# Mutating a minibinder against a Coriobacteriales transposase

The starting design is a 69-residue minibinder with two helices. Its target is a probable transposase, an IS891/IS1136/IS1341 domain-containing protein from Coriobacteriales, and the sequence here may be just one domain of it.

Target: MEAASKSNTCSKHSNSPLDLDVNRVAGMDLGVDNLATCATPDHGYLVGRRRLKSINQYYNKRLAYLKSRLDKDGDALKTSRRIQTLSDKRSWRIHDYMLKAARTIINLCIRENTATLIVGSNMG

Starting binder: GRRRAALVALIRQIVRSFYRFYKYDQLRRLARRGGLSEREVRREARRIEREAEREAERIARELLRELEQ

Structure prediction before any mutation:
Amino acid sequence: MEAASKSNTCSKHSNSPLDLDVNRVAGMDLGVDNLATCATPDHGYLVGRRRLKSINQYYNKRLAYLKSRLDKDGDALKTSRRIQTLSDKRSWRIHDYMLKAARTIINLCIRENTATLIVGSNMG
Amino acid sequence: GRRRAALVALIRQIVRSFYRFYKYDQLRRLARRGGLSEREVRREARRIEREAEREAERIARELLRELEQ
């Protein structure tokens, strides 16, 4: 409210993203099998709805296969190396997803002029 | 000013929340399996917090630079 009035008097950008409203409150919950959920006063958001679950499902399926081959393959070292590579790739994907989700939530708050965030713990 | 501080505080809160949730989960799993001592757990927790702060500062600098263009 007040920020729009100030923007109009100075010839600056009339919609400054730095004028976040501390009285607007958003809620955010983080999940292990899914995603961040974020609820602003006006909208609800799901961030990475299937992304984290898909990463873990692929990992679990590939890990089970590679473990089943560990006792049967003639090159157990090669299979063990593939398991380590799979684990490393999973870790990189989750880290990348975490940062992308964080940036998405930040941008949602800026877009909706919301400066107050309440973070829930595991609710489900 | 004050408006920048509110944005920076929000960014720090969000980044720390993601780091605590996803990185602490990995730390808890290692600790439950008996692979880390109490001292090692505290050391890793501090490392995670420092990394979160560095990342939040980096993101804040990038966004503030973009908004001032």
């Amino acid at each position: 409210m007040e920020a729009a009035s100030k923007s109009n008097t100075c010839s600056k950008h009339s919609n400054s993203p730095l004028d976040l409203d501390v009285n607007r409150v958003a809620g955010m919950d983080l999940g292990v099998d899914n995603l961040a959920t974020c609820a602003t006063p006006d909208h609800g958001y799901l961030v990475g709805r299937r992304r984290l679950k898909s990463i873990n499902q692929y990992y679990n399926k590939r890990l089970a296969y590679l473990k089943s081959r560990l006792d049967k393959d003639g090159d157990a070292l090669k299979t063990s190396r593939r398991i380590q590579t799979l684990s490393d790739k999973r870790s990189w994907r989750i880290h990348d997803y975490m940062l992308k989700a964080a940036r998405t939530i930040i941008n949602l708050c800026i877009r909706e002029n919301t400066a107050t965030l309440i973070v829930g713990s595991n609710m489900g | 000013g004050r408006r920048r501080a509110a944005l920076v505080a929000l960014i720090r809160q969000i980044v720390r929340s993601f780091y605590r949730f996803y990185k602490y989960d990995q730390l808890r799993r290692l600790a439950r399996r008996g692979g880390l001592s109490e001292r090692e757990v505290r050391r890793e927790a501090r490392r995670i917090e420092r990394e979160a702060e560095r990342e939040a500062e980096r993101i804040a600098r990038e966004l503030l630079r973009e908004l001032e263009q």

The binder's first helix makes most of the contact. Its Leu10, Ile11, Ile14 and Phe18 lie on a hydrophobic surface formed by the target's strands and the helix carrying Ile106, while its Gln13 and Tyr22 hydrogen-bond to the target backbone. The second helix adds a salt bridge from Glu62 to target Arg103.

All structures and outcomes here are computational predictions, untested by experiment. Each mutant is compared with the template, the best design up to that point.

## Ser17Glu and Glu55Ile

With these mutations, would the binder hold the target more tightly? No, binding is predicted to weaken. Glu17 rests on target Val119 as serine did, but brings a charge to a nonpolar neighbor. On the second helix, Ile55 loses glutamate's faint touch on target Leu99. The binder also shifts, taking its Tyr19 off target Met98.

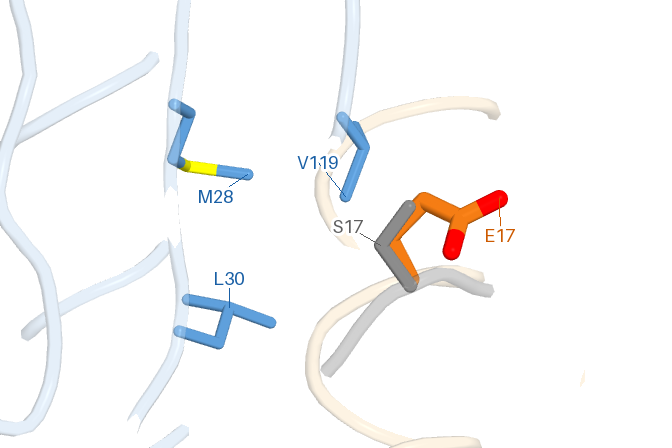
Ser17Glu near target Met28, Leu30 and Val119, with the old side chain gray, the new one orange and the target's residues blue. Throughout, dashed lines are the polar contacts of just the one model drawn; a bond that most other predictions lack is treated as absent in the text.

## Ile11Met, Ser17Ala and Ile59Leu

Is it true that these mutations impair recognition? Yes, predicted recognition suffers. Met11 and Ala17 keep their partners, target Ile106 and Val119, while Leu59 moves from target Arg103 to Leu99. Such modest differences leave the decline unexplained.

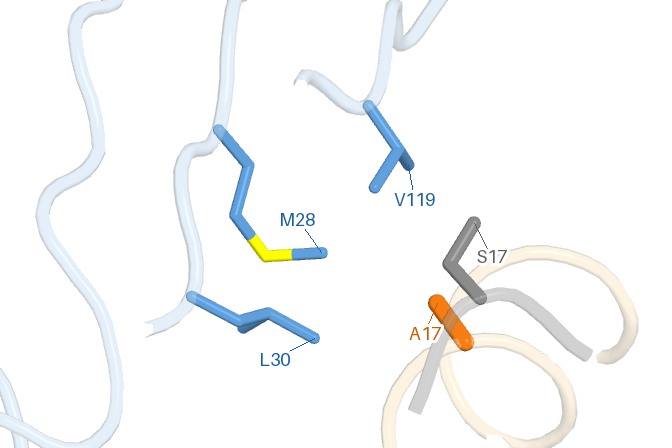
Ser17Ala beside target Met28, Leu30 and Val119.

## Arg3Ala, Arg39Glu, Leu63Ile and Glu68Phe

How does this mutant compare with the template? It comes out ahead in predicted affinity and becomes the new template. Ala3 gives up a salt bridge to target Asp19 but stays against target Leu18, and position 39 remains out of contact. On the second helix, Ile63 settles onto target Ile106, which leucine only grazed, and Phe68 reaches target Pro17, where glutamate had no partner. The added hydrophobic contact plausibly outweighs the lost bridge.

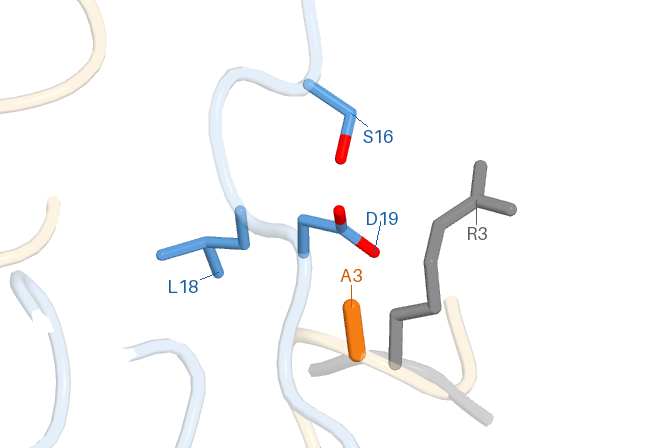
Arg3Ala near target Ser16, Leu18 and Asp19.

## Tyr22Ile and Phe68Ala

Does this pair impair binding? Yes, according to the prediction. The template's Tyr22 hydrogen-bonds to the backbone of target Gly31 and Leu35 and leans on target Leu52. Isoleucine has neither the hydroxyl nor the reach, and lies against target Tyr97 and Met98. Ala68 lets go of target Pro17, so either mutation could be responsible.

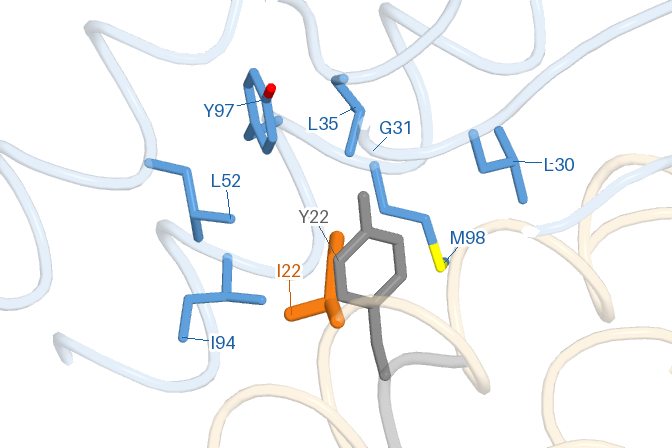
Tyr22Ile among target Gly31, Leu35, Leu52, Tyr97 and Met98.

## Ser17Arg, Tyr19Ser, Arg20Gly and Lys23Met

Would these first-helix mutations strengthen binding? No, it is expected to weaken greatly. Arg17 adds contact with target Met28, but Ser19 leaves target His95 and Met98, and Met23 loses lysine's hydrogen bond to that histidine. Gly20 drops a slight contact with target Met123 and may loosen the helix. The binder shifts, and its Tyr22 loses its bonds to the target backbone.

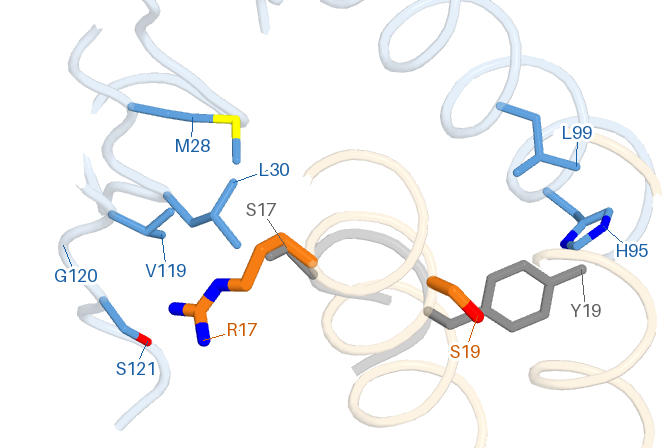
Ser17Arg and Tyr19Ser with target Met28, His95, Leu99 and Val119.

## Phe18Leu, Tyr22Phe and Gln26Glu

These mutations impair recognition: true or false? True, in the model. The binder's smaller Leu18 keeps target Met28, Ala101 and Ala102 but no longer reaches Leu30, Met98 or Ile105. Phe22 sits among hydrophobic target residues without tyrosine's hydrogen bonds, and position 26 still only brushes target Arg90. The cost cannot be assigned to one mutation.

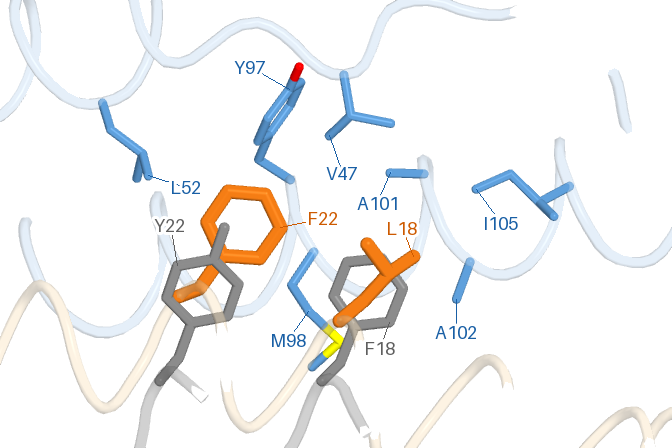
Phe18Leu and Tyr22Phe near target Val47, Leu52, Met98 and Ala101.

## Leu10Thr, Tyr22Leu, Ile59Thr and Leu67Lys

Where does this mutant stand against the template? Its predicted affinity falls short. Thr10 swaps packing on target Cys109, Ala115 and Leu117 for a hydrogen bond to the Ala115 backbone. Leu22 retains only target Met98, and Thr59 leaves target Arg103 to skim Leu99. Lys67 bonds to target Asn107 and rests on Ile110, but the new polar contacts apparently cannot repay the losses.

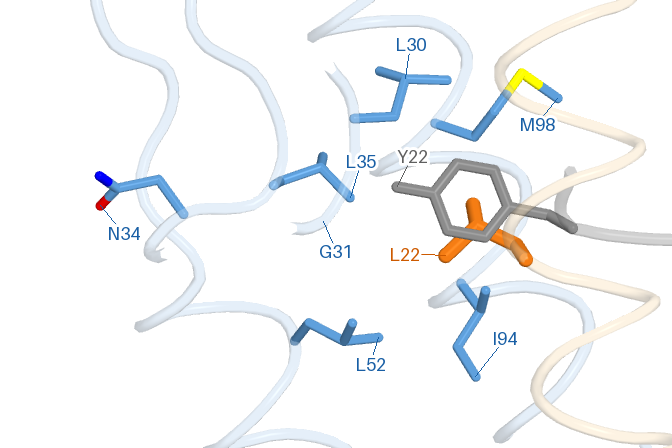
Tyr22Leu among target Gly31, Leu35, Leu52 and Met98.

## Ala6Arg, Tyr22Phe and Arg58Asp

Do these mutations impair binding? No, predicted binding stays about the same, and the template is kept. Arg6 reaches target Val22 and Ala115, and Asp58 removes a positive charge near target Arg103. Phe22 loses the backbone hydrogen bonds but lies against target Leu35, Leu52, Ile94, Tyr97 and Met98. The ring may matter more than the hydroxyl, or the other mutations may compensate.

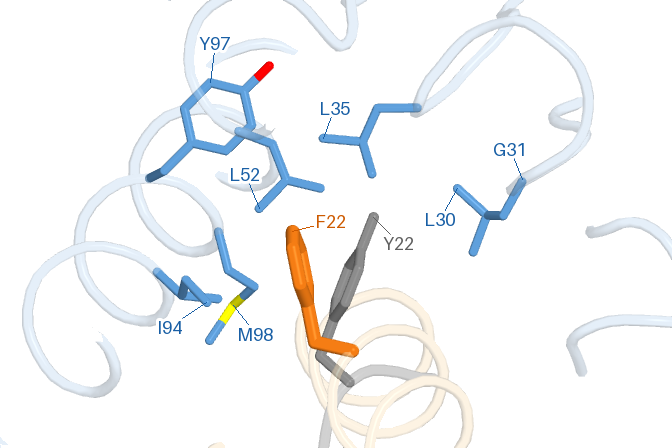
Tyr22Phe among target Leu35, Leu52, Ile94, Tyr97 and Met98.

## Ala3Thr, Ser17Met, Arg20Val and Leu67Lys

Would binding get stronger with this set? No, the prediction is a steep decline. Thr3 gains a hydrogen bond to the backbone of target Leu18, and Met17 extends to target Met28. Val20 and Lys67 give up only faint contacts. The binder's Tyr22 loses its bond to target Gly31, but the contacts hardly account for so large a drop.

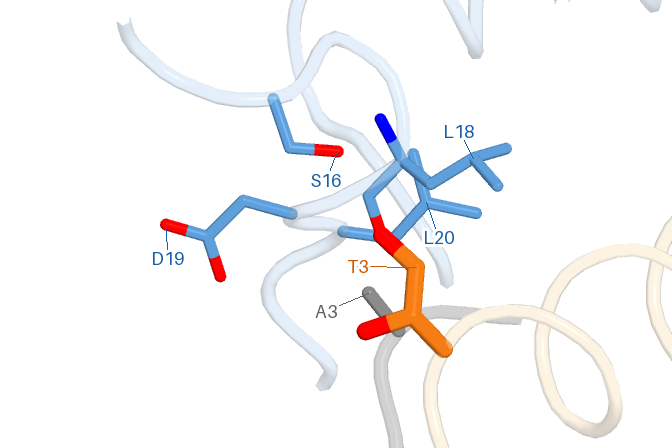
Ala3Thr beside target Leu18, Asp19 and Leu20.

## Glu51Met, Ile59Leu and Glu62Asp

Is it true that these second-helix mutations impair recognition? Yes, modelled recognition is poorer. Asp62, a carbon shorter than glutamate, loses the salt bridge to target Arg103. Leu59 also leaves that arginine, for target Ile106, and Met51 loses a light touch on target His95. Aspartate may fare poorly because it keeps the charge without a firm partner.

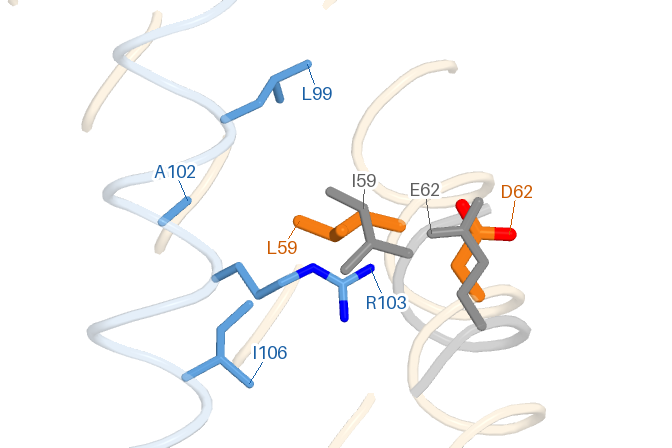
Ile59Leu and Glu62Asp near target Leu99, Arg103 and Ile106.

## Phe18Leu, Arg58Asp and Glu62Thr

How does this mutant's affinity compare with the template's? It is predicted to be higher, and all three mutations carry forward. The binder shifts, and its Leu18 meets target Met28 and Leu35 in place of phenylalanine's broader contacts. Asp58 ends the like-charge pairing with target Arg103, and Thr62 trades its salt bridge for target Leu99. The binder's Leu7 and Leu10 now reach target Ile106.

Phe18Leu and Arg58Asp each appeared earlier without a gain, so the benefit may lie in the combination and its new seating.

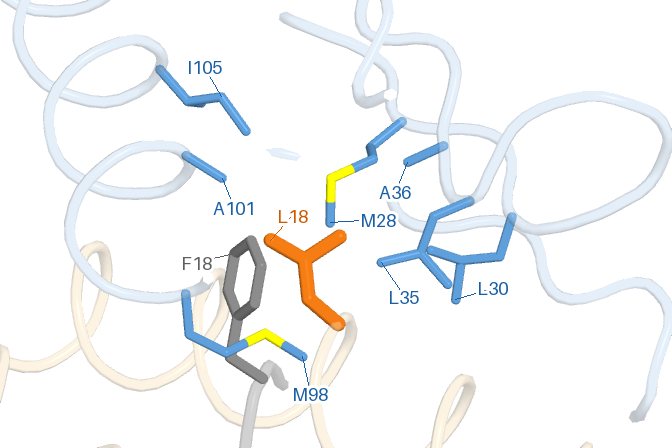
Phe18Leu among target Met28, Leu30, Leu35 and Ala101.

## Ala3Ser, Asp25Ser, Ile63Leu and Phe68Glu

Does this set impair binding? Yes, severely, by the prediction. Ser3 bonds to the backbone of target Leu18, but Ser25 forfeits a salt bridge to target Arg49. Leu63 loses target Ala102 and Ile106, and Glu68 abandons target Pro17 and Leu18. Thinner hydrophobic packing and the missing bridge could both contribute.

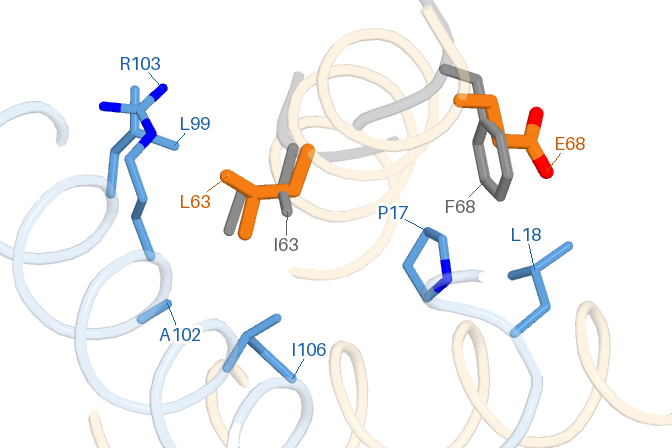
Ile63Leu and Phe68Glu with target Pro17, Leu18, Ala102 and Ile106.

## Ala3Ser and Val15Leu

Would this pair tighten binding? No, computed binding is much weaker. Ser3 again bonds to the backbone of target Leu18, and Leu15 presses on target Ala102, which valine only brushed. Meanwhile the binder's Ile14 loses that alanine, and its Leu7 and Leu10 lose target Ile106. The larger leucine may push the helix out of place, though serine could share the blame.

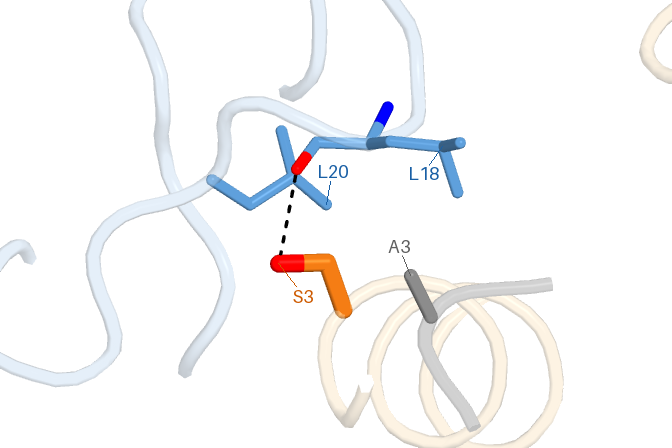
Ala3Ser beside target Leu18 and Leu20.

## Leu10Met, Leu18Ile, Ile59Trp and Leu67Ile

These mutations impair recognition: true or false? True, and the predicted loss is large. Met10 leaves target Ile106 and Leu117 while gaining Cys109, and Ile18 turns to target Leu30, Met98 and Ala102. Bulky Trp59 keeps target Leu99 but loses His95 and Met98, and Ile67 moves from target Ile110 to Pro17. The binder shifts although every replacement is hydrophobic, suggesting that shape matters too.

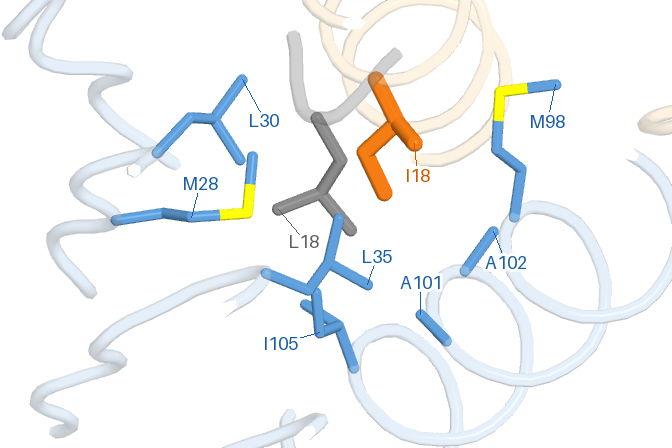
Leu18Ile among target Met28, Leu30, Leu35, Met98 and Ala102.

## Val15Ala and Phe21Ala

How does this mutant measure up to the template? It outperforms it in predicted affinity and takes its place. Ala15 drops valine's slight contact with target Ala102. Ala21 keeps target Leu30 and Leu35 while releasing Gly31 and Met123. Smaller side chains may let the first helix settle differently: its Leu18 moves onto target Val47 and Ala101, and its Tyr22 gains target Leu35.

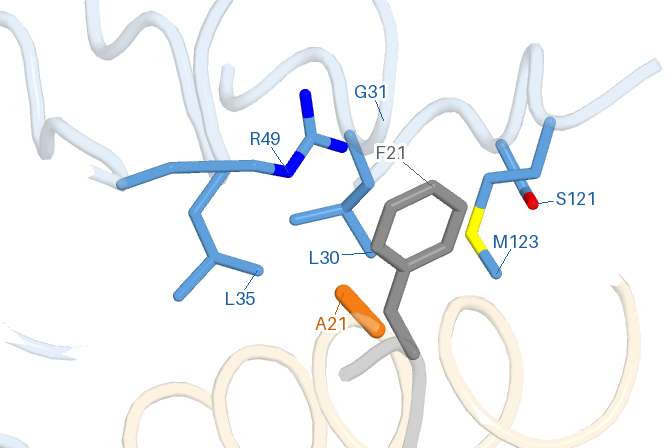
Phe21Ala near target Leu30, Gly31, Leu35 and Met123.

## Ile14Trp, Ala21Leu and Arg29Trp

Do these mutations impair binding? Yes, a sharp loss is predicted. Trp14 leaves target Ile105 and Ile106 for Leu35, Met98 and Ala101, while Leu21 comes away from target Leu30 and Leu35. Trp29 removes a like charge near target Arg49 but makes little contact. The binder shifts, probably to accommodate the extra bulk.

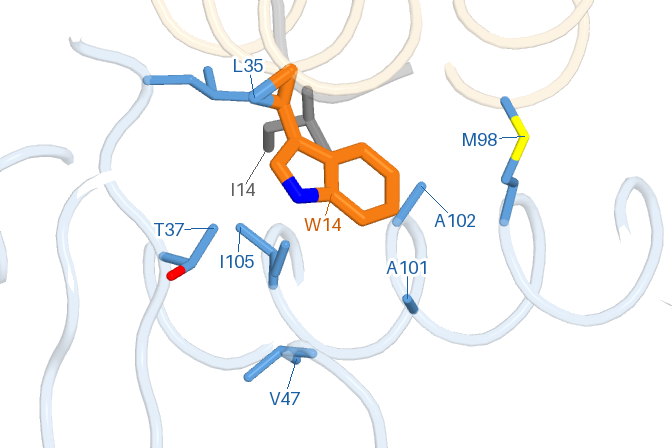
Ile14Trp near target Leu35, Met98, Ala101 and Ile105, with the old binder laid onto the new pose.

## Leu18Phe, Ala21Tyr, Asp25Glu and Thr62Leu

Would these mutations strengthen binding? No, it is expected to be far weaker. The binder's Phe18 spreads across the target's strands and helix, and Tyr21 hydrogen-bonds to target Arg49. However, Glu25 loses the salt bridge to that arginine, Leu62 only skims target Leu99, and the binder's Tyr22 loses target Leu35 and Asn56. The new rings may make their contacts at their neighbors' expense.

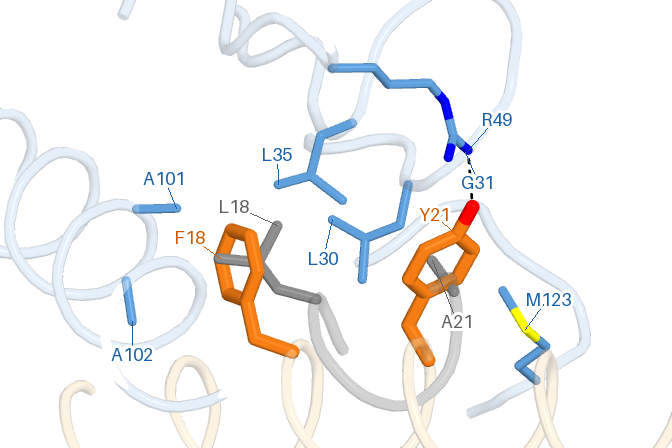
Leu18Phe and Ala21Tyr with target Leu30, Leu35, Arg49 and Ala101.

## The best design

The Val15Ala and Phe21Ala mutant is best overall, with a confidently modelled interface and far better predicted binding than the starting design. It also inherits Arg3Ala, Phe18Leu, Arg39Glu, Arg58Asp, Glu62Thr, Leu63Ile and Glu68Phe.

Its sequence: GRARAALVALIRQIARSLYRAYKYDQLRRLARRGGLSEEEVRREARRIEREAEREAEDIARTILRELFQ

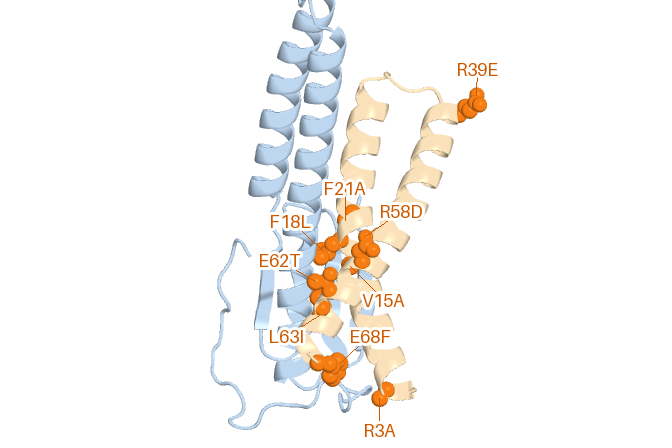
The final complex, with the target pale blue, the binder pale orange and side chains that differ from the start as orange spheres.

## What this target wants

The predictions favor medium-sized hydrophobic side chains on both helices, though mutations always came in groups, so single-position preferences are inferences. The binder's Leu7, Leu10, Ile11, Ile14 and Ile63 converge on target Ile106. Its Leu18 meets target Val47 and Ala101, its Ile59 and Thr62 cover target Leu99, and its Phe68 lies on target Pro17 and Leu18. Binder position 22 appears to want an aromatic ring against target Leu35, Leu52 and Met98.

Around this core, the favored design hydrogen-bonds through Gln13 to the backbone of target Leu117, through Tyr22 to target Asn56 and through Glu55 to target His95. Its Asp25 and Glu66 pair with target Arg49 and Arg103.

The predictions also favor small binder residues: alanine at 3, 15 and 21, and serine at 17. They argue against tryptophan at 14 or 59, a hydroxyl at 3, and trading hydrophobic packing for a hydrogen bond. On this surface, a side chain that touches more of the target seems to help only if its neighbors stay seated.